The binder in this study covers a stretch of β-sheet and neighbouring loops on Cas2, a CRISPR-associated endoribonuclease from a Chthonomonadales bacterium. The surface mixes aliphatic and aromatic side chains with charged groups and exposed backbone, and the 63-residue minibinder meets it mainly through its first two helices.

Target sequence: MIPCPSAPTYIIAYDISDDRQRTRLAKMLLDYGDRIQHSVFEADLSDREAATILTDAEPFIGPTDSLRLYALCASCEDRVRSLGRTGPCDASDLLVV

Starting binder: RRERLLAVLVEMIREGRGEQAYDIFAYLFPNMSEEELQRRFQEALRSGDPEEYLRRLEREYAS

Predicted complex (target, then binder):
């Protein structure tokens, strides 16, 4: 495979208290993927894109708010230790990313 | 795909993020009524082993 492997799938979950900022964040995330619940998106992201989302979302995140990315790709499952069911984890037991 | 989403749900419960976990729970079981969703989710939280409860429920639902 040439150097841009398929992007892993991420679940993006956010908790934003301000309605305006929540709407702005959701609109930004539509450029990357699909909304599957009110505050949950699914997107195929390269490592660079995931980092960009974290950087670009920061202005929407207030002191009580949060945004989290959970990698779902097979190659990324070892980095999401809290999946528990992945058994073959590298013994790390906390969400990476 | 459902298995990976269920794993995210379990992780959110372990982090104490029940509201977001409930959103994923509702997505995984779209045919359940809101009353059943709330009841089942609370049962999972009380169960002592929410991961096992949720994985059993997913298998029953998917069958």
């Amino acid at each position: 495979m040439i150097p841009c492997p398929s992007a892993p799938t991420y679940i993006i979950a956010y908790d934003i208290s301000d309605d305006r900022q929540r709407t702005r964040l959701a609109k930004m995330l539509l450029d990357y993927g699909d909304r599957i619940q009110h505050s949950v998106f699914e997107a195929d992201l390269s490592d660079r894109e995931a980092a960009t989302i974290l950087t670009d979302a920061e202005p929407f995140i207030g002191p009580t708010d949060s945004l989290r990315l959970y990698a779902l790709c097979a190659s990324c499952e070892d980095r999401v230790r809290s999946l528990g069911r992945t058994g073959p984890c590298d013994a790390s037991d906390l969400l990476v990313v | 795909r459902r298995e990976r989403l269920l794993a995210v749900l379990v992780e959110m419960i372990r982090e104490g993020r029940g509201e977001q976990a409930y959103d994923i729970f509702a997505y995984l079981f779209p045919n359940m009524s809101e009353e059943e969703l709330q009841r089942r989710f609370q049962e999972a939280l009380r169960s002592g082993d929410p991961e096992e409860y949720l994985r059993r429920l997913e298998r029953e639902y998917a069958s």

Every structure and outcome here is a model's prediction of the interface, and none comes from a lab measurement. Each design makes replacements in the best binder so far, the parent sequence, and is compared with it.

Do R4->Q and E11->Q strengthen or weaken the complex?

Prediction: They strengthen it. Like the arginine before it, binder Q4 packs against target L72 and hydrogen-bonds to its backbone, while position 11 still rests on target Y70. These unchanged contacts don't explain the gain, but suggest that neither position needs a charge. Both glutamines are carried forward.

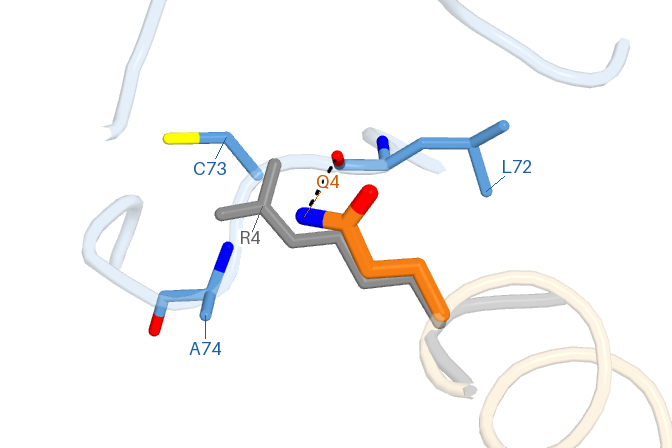
R4->Q beside target L72, C73 and A74, with the old side chain gray, the new one orange and target residues blue. These views use one predicted model apiece and draw its polar contacts as dashes; the description keeps to bonds found in a majority of the models.

Would Q4->M, R14->V and D23->H disrupt binding?

Prediction: Yes, binding suffers. Methionine still touches target L72, but its side chain cannot hydrogen-bond to the backbone there. Binder H23 stays against target Q37 yet loses the hydrogen bond to it, and position 14 has no lasting contact either way. The missing bonds are a plausible cause, and the parent sequence stays.

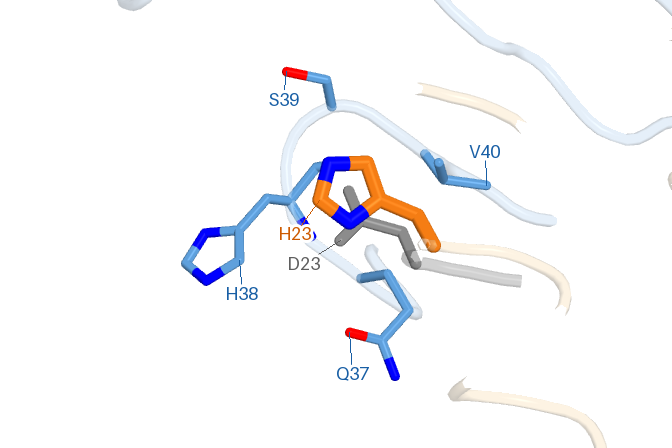
D23->H beside target Q37, H38, S39 and V40.

Are E15->K, I24->V and Y27->F tolerated without loss of affinity?

Prediction: No, affinity drops, and the model cannot place the binder reliably. In the parent sequence, E15 forms a salt bridge with target R68 and a hydrogen bond with target Y70, so lysine would swap attraction for repulsion. Trimming binder I24, on target V40, and Y27, on target I36 and Q37, could also matter. The set is dropped.

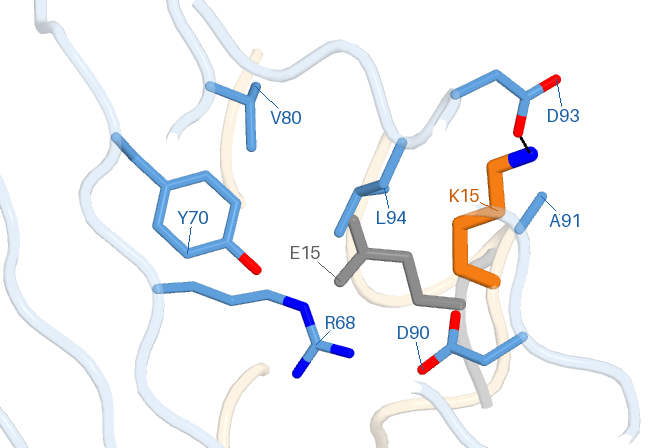
E15->K with nearby target residues including R68, Y70 and V80.

Would Q4->N, E15->M and R17->Q make the binder bind any differently?

Prediction: No, it binds about the same. Binder N4 loses the bond to the backbone of target L72, and M15 gives up the salt bridge and hydrogen bond that glutamate made. However, Q17 removes a positive charge near target R68 and hydrogen-bonds to target Y70 and the A13 backbone. Gains and losses may cancel, and the parent sequence is kept.

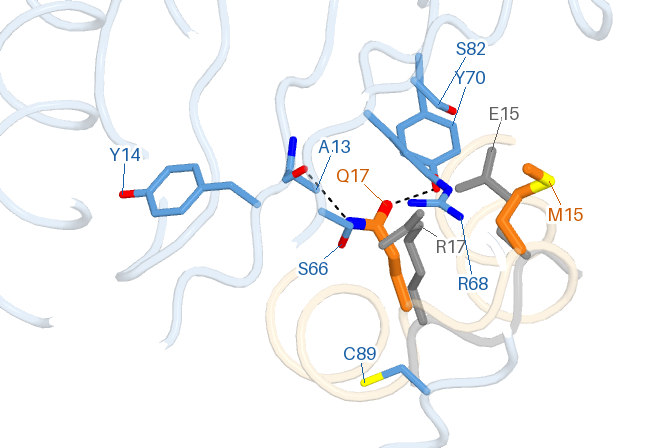
R17->Q and E15->M near target A13, R68 and Y70.

What effect do V8->I, R17->M and D23->E have on binding?

Prediction: A favourable one, as binding improves. Binder I8 adds target I11 to its contacts with Y70 and L72. In the binder's loop, M17 trades a hydrogen bond to target S66 for packing on A13 and Y14, and ends the like-charge pairing with R68. The longer E23 reaches along the target from Q37 to V40, hydrogen-bonding to both the side chain and backbone of S39. Any of these could help, and all enter the parent sequence.

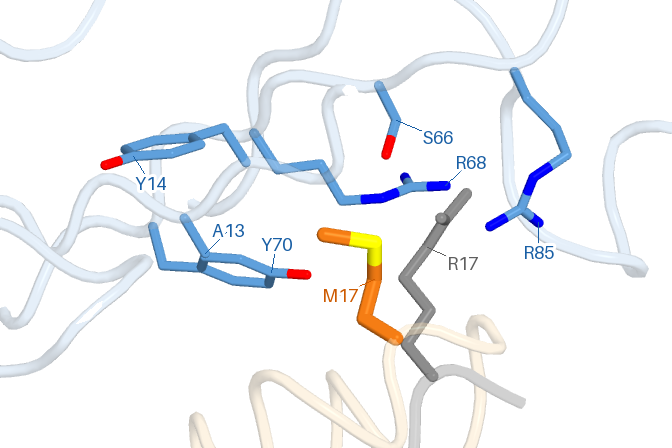
R17->M among target A13, Y14, S66 and R68.

Do E15->K, E23->D and I24->E strengthen or weaken the complex?

Prediction: They weaken it greatly, leaving no dependable pose. Lysine would again face target R68, aspartate shortens the reach toward target S39, and glutamate puts a charge where isoleucine lay against the nonpolar target V40. Each is a plausible liability, and none is kept.

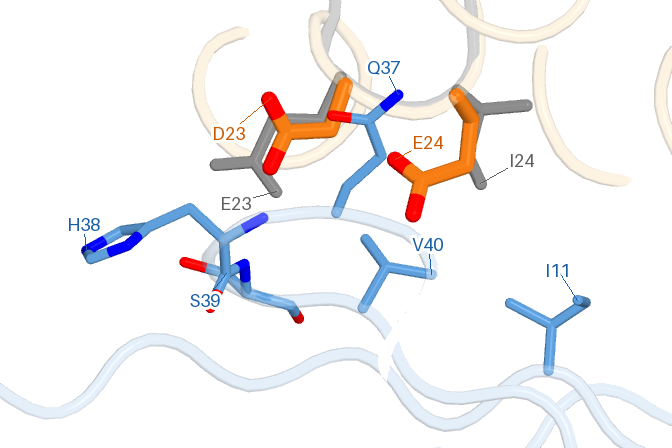
E23->D and I24->E, overlaid on the parent pose near target Q37, S39 and V40.

Would R1->N, I8->V and M17->D disrupt binding?

Prediction: No, they enhance it. Binder D17 forms a salt bridge with target R68 and takes over the hydrogen bond to target Y70 from binder E15. V8 keeps the partners isoleucine had, and binder Q11 and E15 now touch target V80. Position 1 loses its salt bridge to target E42, so the new pairing with R68 is the likeliest benefit, though it is not tested alone. This becomes the parent sequence.

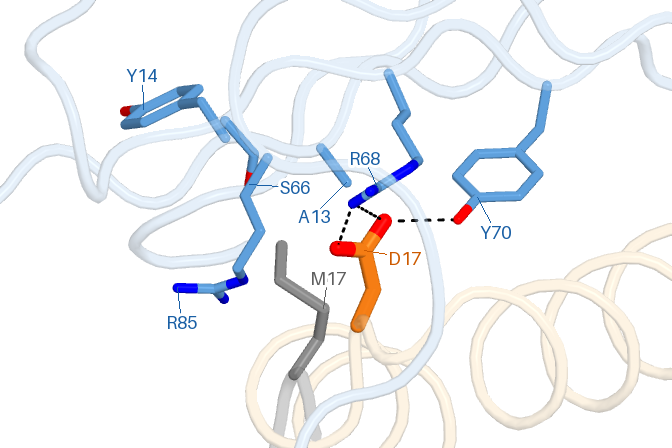
M17->D near target S66, R68 and Y70.

Are M12->R and D17->K tolerated without loss of affinity?

Prediction: No, affinity falls sharply, and no trustworthy complex emerges. Binder M12 had packed on target Y70, and D17 had paired with target R68. Bringing two positive side chains to this patch probably spoils both packing and charge matching, so the parent sequence stands.

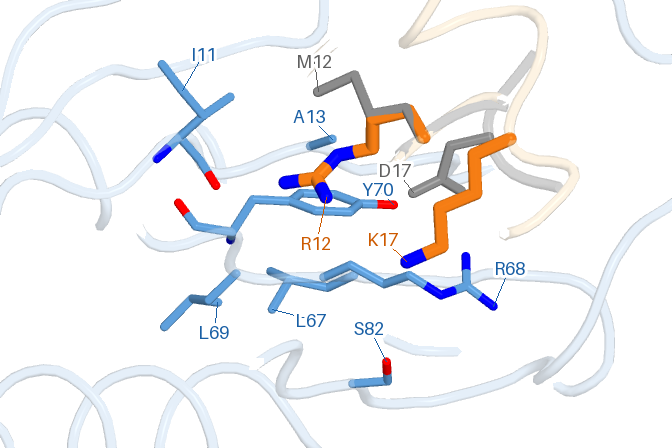
D17->K and M12->R, overlaid on the parent pose near target I11, R68 and Y70.

Would E15->D and D17->N make the binder bind any differently?

Prediction: Yes, more weakly. Both new side chains hydrogen-bond to target Y70, but neither engages target R68. The salt bridge disappears, as does the packing of position 15 on the target, V80 included. Hydrogen bonds to the tyrosine apparently cannot make up for this, and both replacements are dropped.

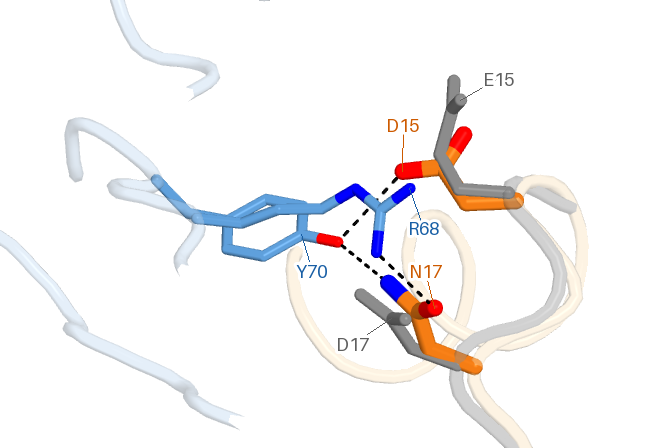
E15->D and D17->N beside target R68 and Y70.

What effect do M12->W, E15->L and F41->L have on binding?

Prediction: A very unfavourable one, with the binder's position left uncertain. Tryptophan may be too bulky for the spot where methionine meets target Y70, and leucine removes an acid beside target R68. Binder F41 had no stable target contact, so any effect there may act through the fold. Nothing is carried forward.

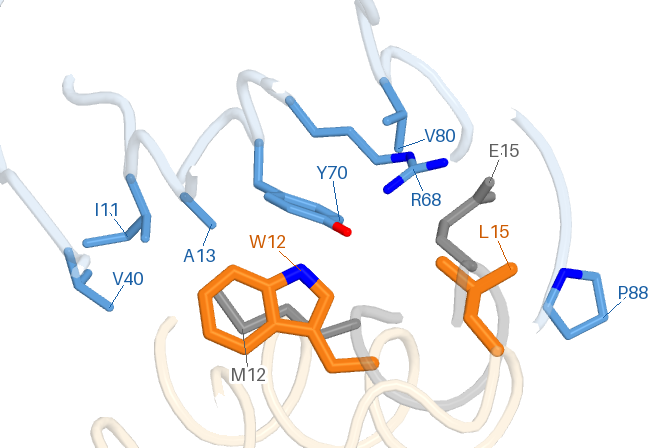
E15->L and M12->W, overlaid on the parent pose near target I11, R68 and Y70.

Do M12->Y, E15->Q and Y22->M strengthen or weaken the complex?

Prediction: They weaken it severely, and the model again settles on no convincing pose. Glutamine is a mild change beside target R68, and binder Y22 had no persistent target contact. Suspicion falls on the ring replacing M12 against target Y70, although position 12 never changes alone. The parent sequence remains.

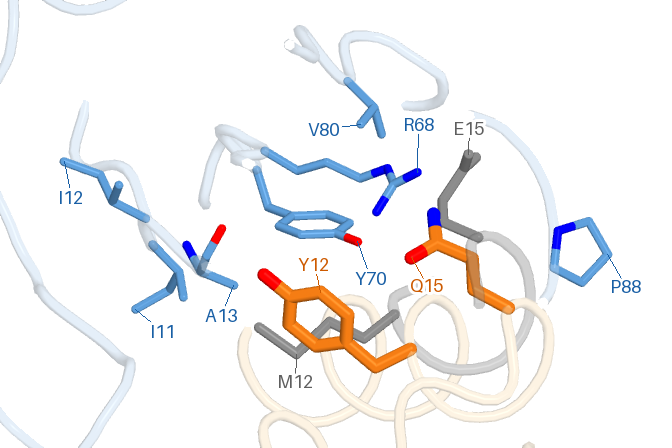
E15->Q and M12->Y, overlaid on the parent pose near target A13, R68 and Y70.

Would Q4->F, R14->W and E23->S disrupt binding?

Prediction: Yes, badly enough that the pose is unresolved. Phenylalanine cannot supply glutamine's hydrogen bond to the backbone of target L72, and serine is probably too short to span target Q37 to V40. Binder R14 only grazed target P88, so the tryptophan is hard to judge. All are discarded.

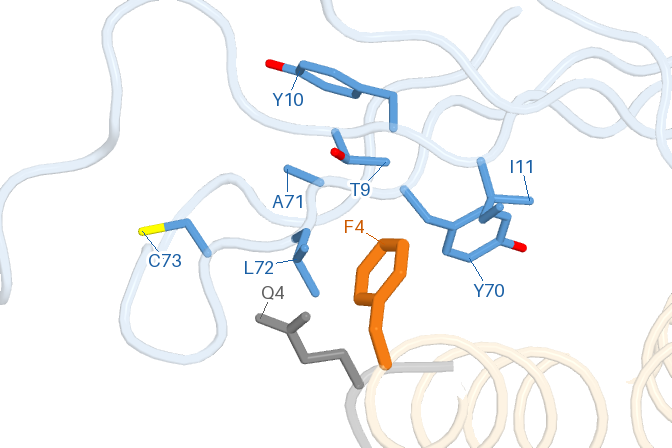
Q4->F near target I11, A71 and L72.

Are L5->A, E15->M and L45->V tolerated without loss of affinity?

Prediction: No, much affinity is lost. Binder A5 no longer reaches target I11 and only brushes L72. M15 retains the packing on target R68, Y70 and V80, while position 45 stays marginal. Elsewhere, binder Q11 leaves target V80, and E23 loses a hydrogen bond to target S39. A gap at position 5 may loosen the wider interface, and the parent sequence is unchanged.

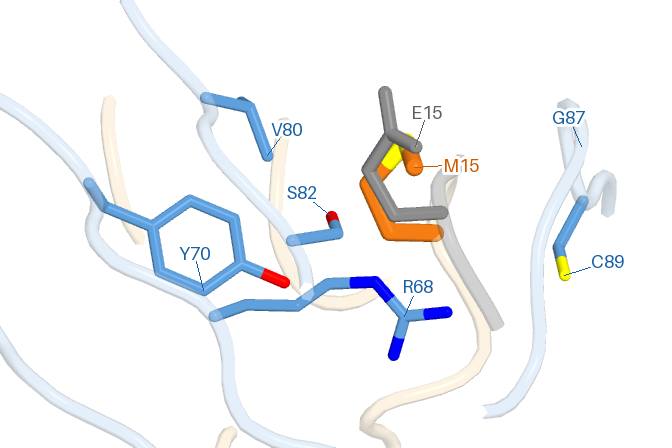
E15->M beside target R68, Y70 and V80.

Would D17->M, G18->E and E23->D make the binder bind any differently?

Prediction: Yes, far more weakly. Binder M17 touches target R68 without a salt bridge, and D23 holds target Q37 but lets go of H38, S39 and V40. Position 18 loses a faint contact with target L94. Undoing earlier changes at both 17 and 23 probably explains much of the drop, and the set is rejected.

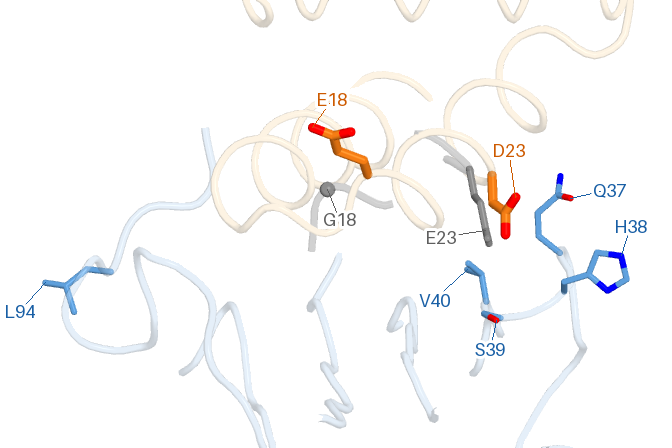
E23->D and G18->E with target Q37, S39, V40 and L94.

What effect do L5->M, E15->N and I24->V have on binding?

Prediction: A favourable one. The flexible binder M5 packs on target L72 as well as I11, which may account for the improvement. V24 still meets target V40, while N15 keeps only target R68. With D17 providing the salt bridge, an acid at 15 seems dispensable. This becomes the parent sequence.

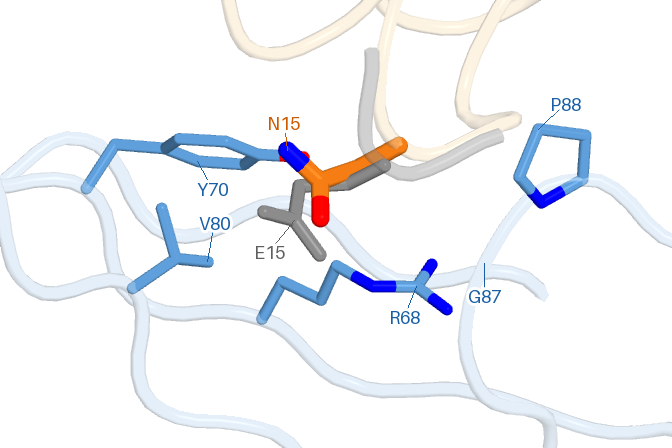
E15->N near target R68, Y70 and V80.

Do N1->R, R2->Q and V8->I strengthen or weaken the complex?

Prediction: They weaken it. Binder R1 regains its salt bridge with target E42 and touches L72. Position 2 remains without a regular partner, and I8 meets target I11, Y70 and L72 just as valine did. The contacts offer no explanation for the decline, and the parent sequence is retained.

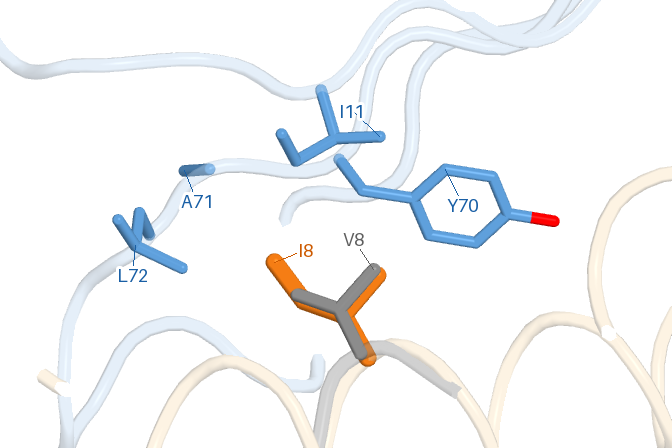
V8->I among target I11, Y70, A71 and L72.

The best design overall is the one that introduces L5->M, E15->N and I24->V. It has a confidently modelled interface and is predicted to bind far better than the starting binder.

Final binder: NREQMLAVLVQMIRNGDGEQAYEVFAYLFPNMSEEELQRRFQEALRSGDPEEYLRRLEREYAS

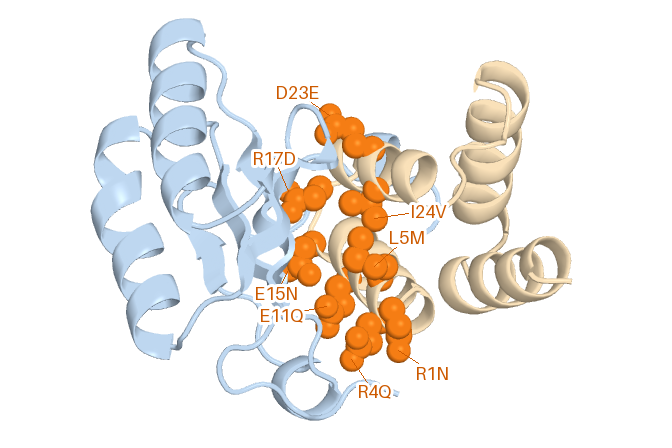
The final complex, with the target pale blue, the binder pale orange and side chains that differ from the start as orange spheres.

Because replacements always come in groups, the lessons for this target are inferences. On the binder's first helix, the predictions favor medium-sized nonpolar side chains, M5, V8 and M12, over the patch formed by target I11, Y70 and L72. Beside them, Q4 bonds to the backbone of target L72, and Q11 rests on target Y70. In the loop, they favor an aspartate at 17 to engage target R68 and Y70, with room for a neutral asparagine at 15.

On the second helix, the predictions favor a glutamate at 23, long enough to bond with target S39, and a branched nonpolar residue at 24 against target V40. Binder Q20 bonds to the backbone of target Y14, and Y27 covers target I36 and Q37. The choices to avoid are those found in designs with weaker predicted binding: lysine near target R68, arginine or a large ring at 12, alanine at 5, a nonpolar side chain at 4, a charge at 24 and a shortened side chain at 23.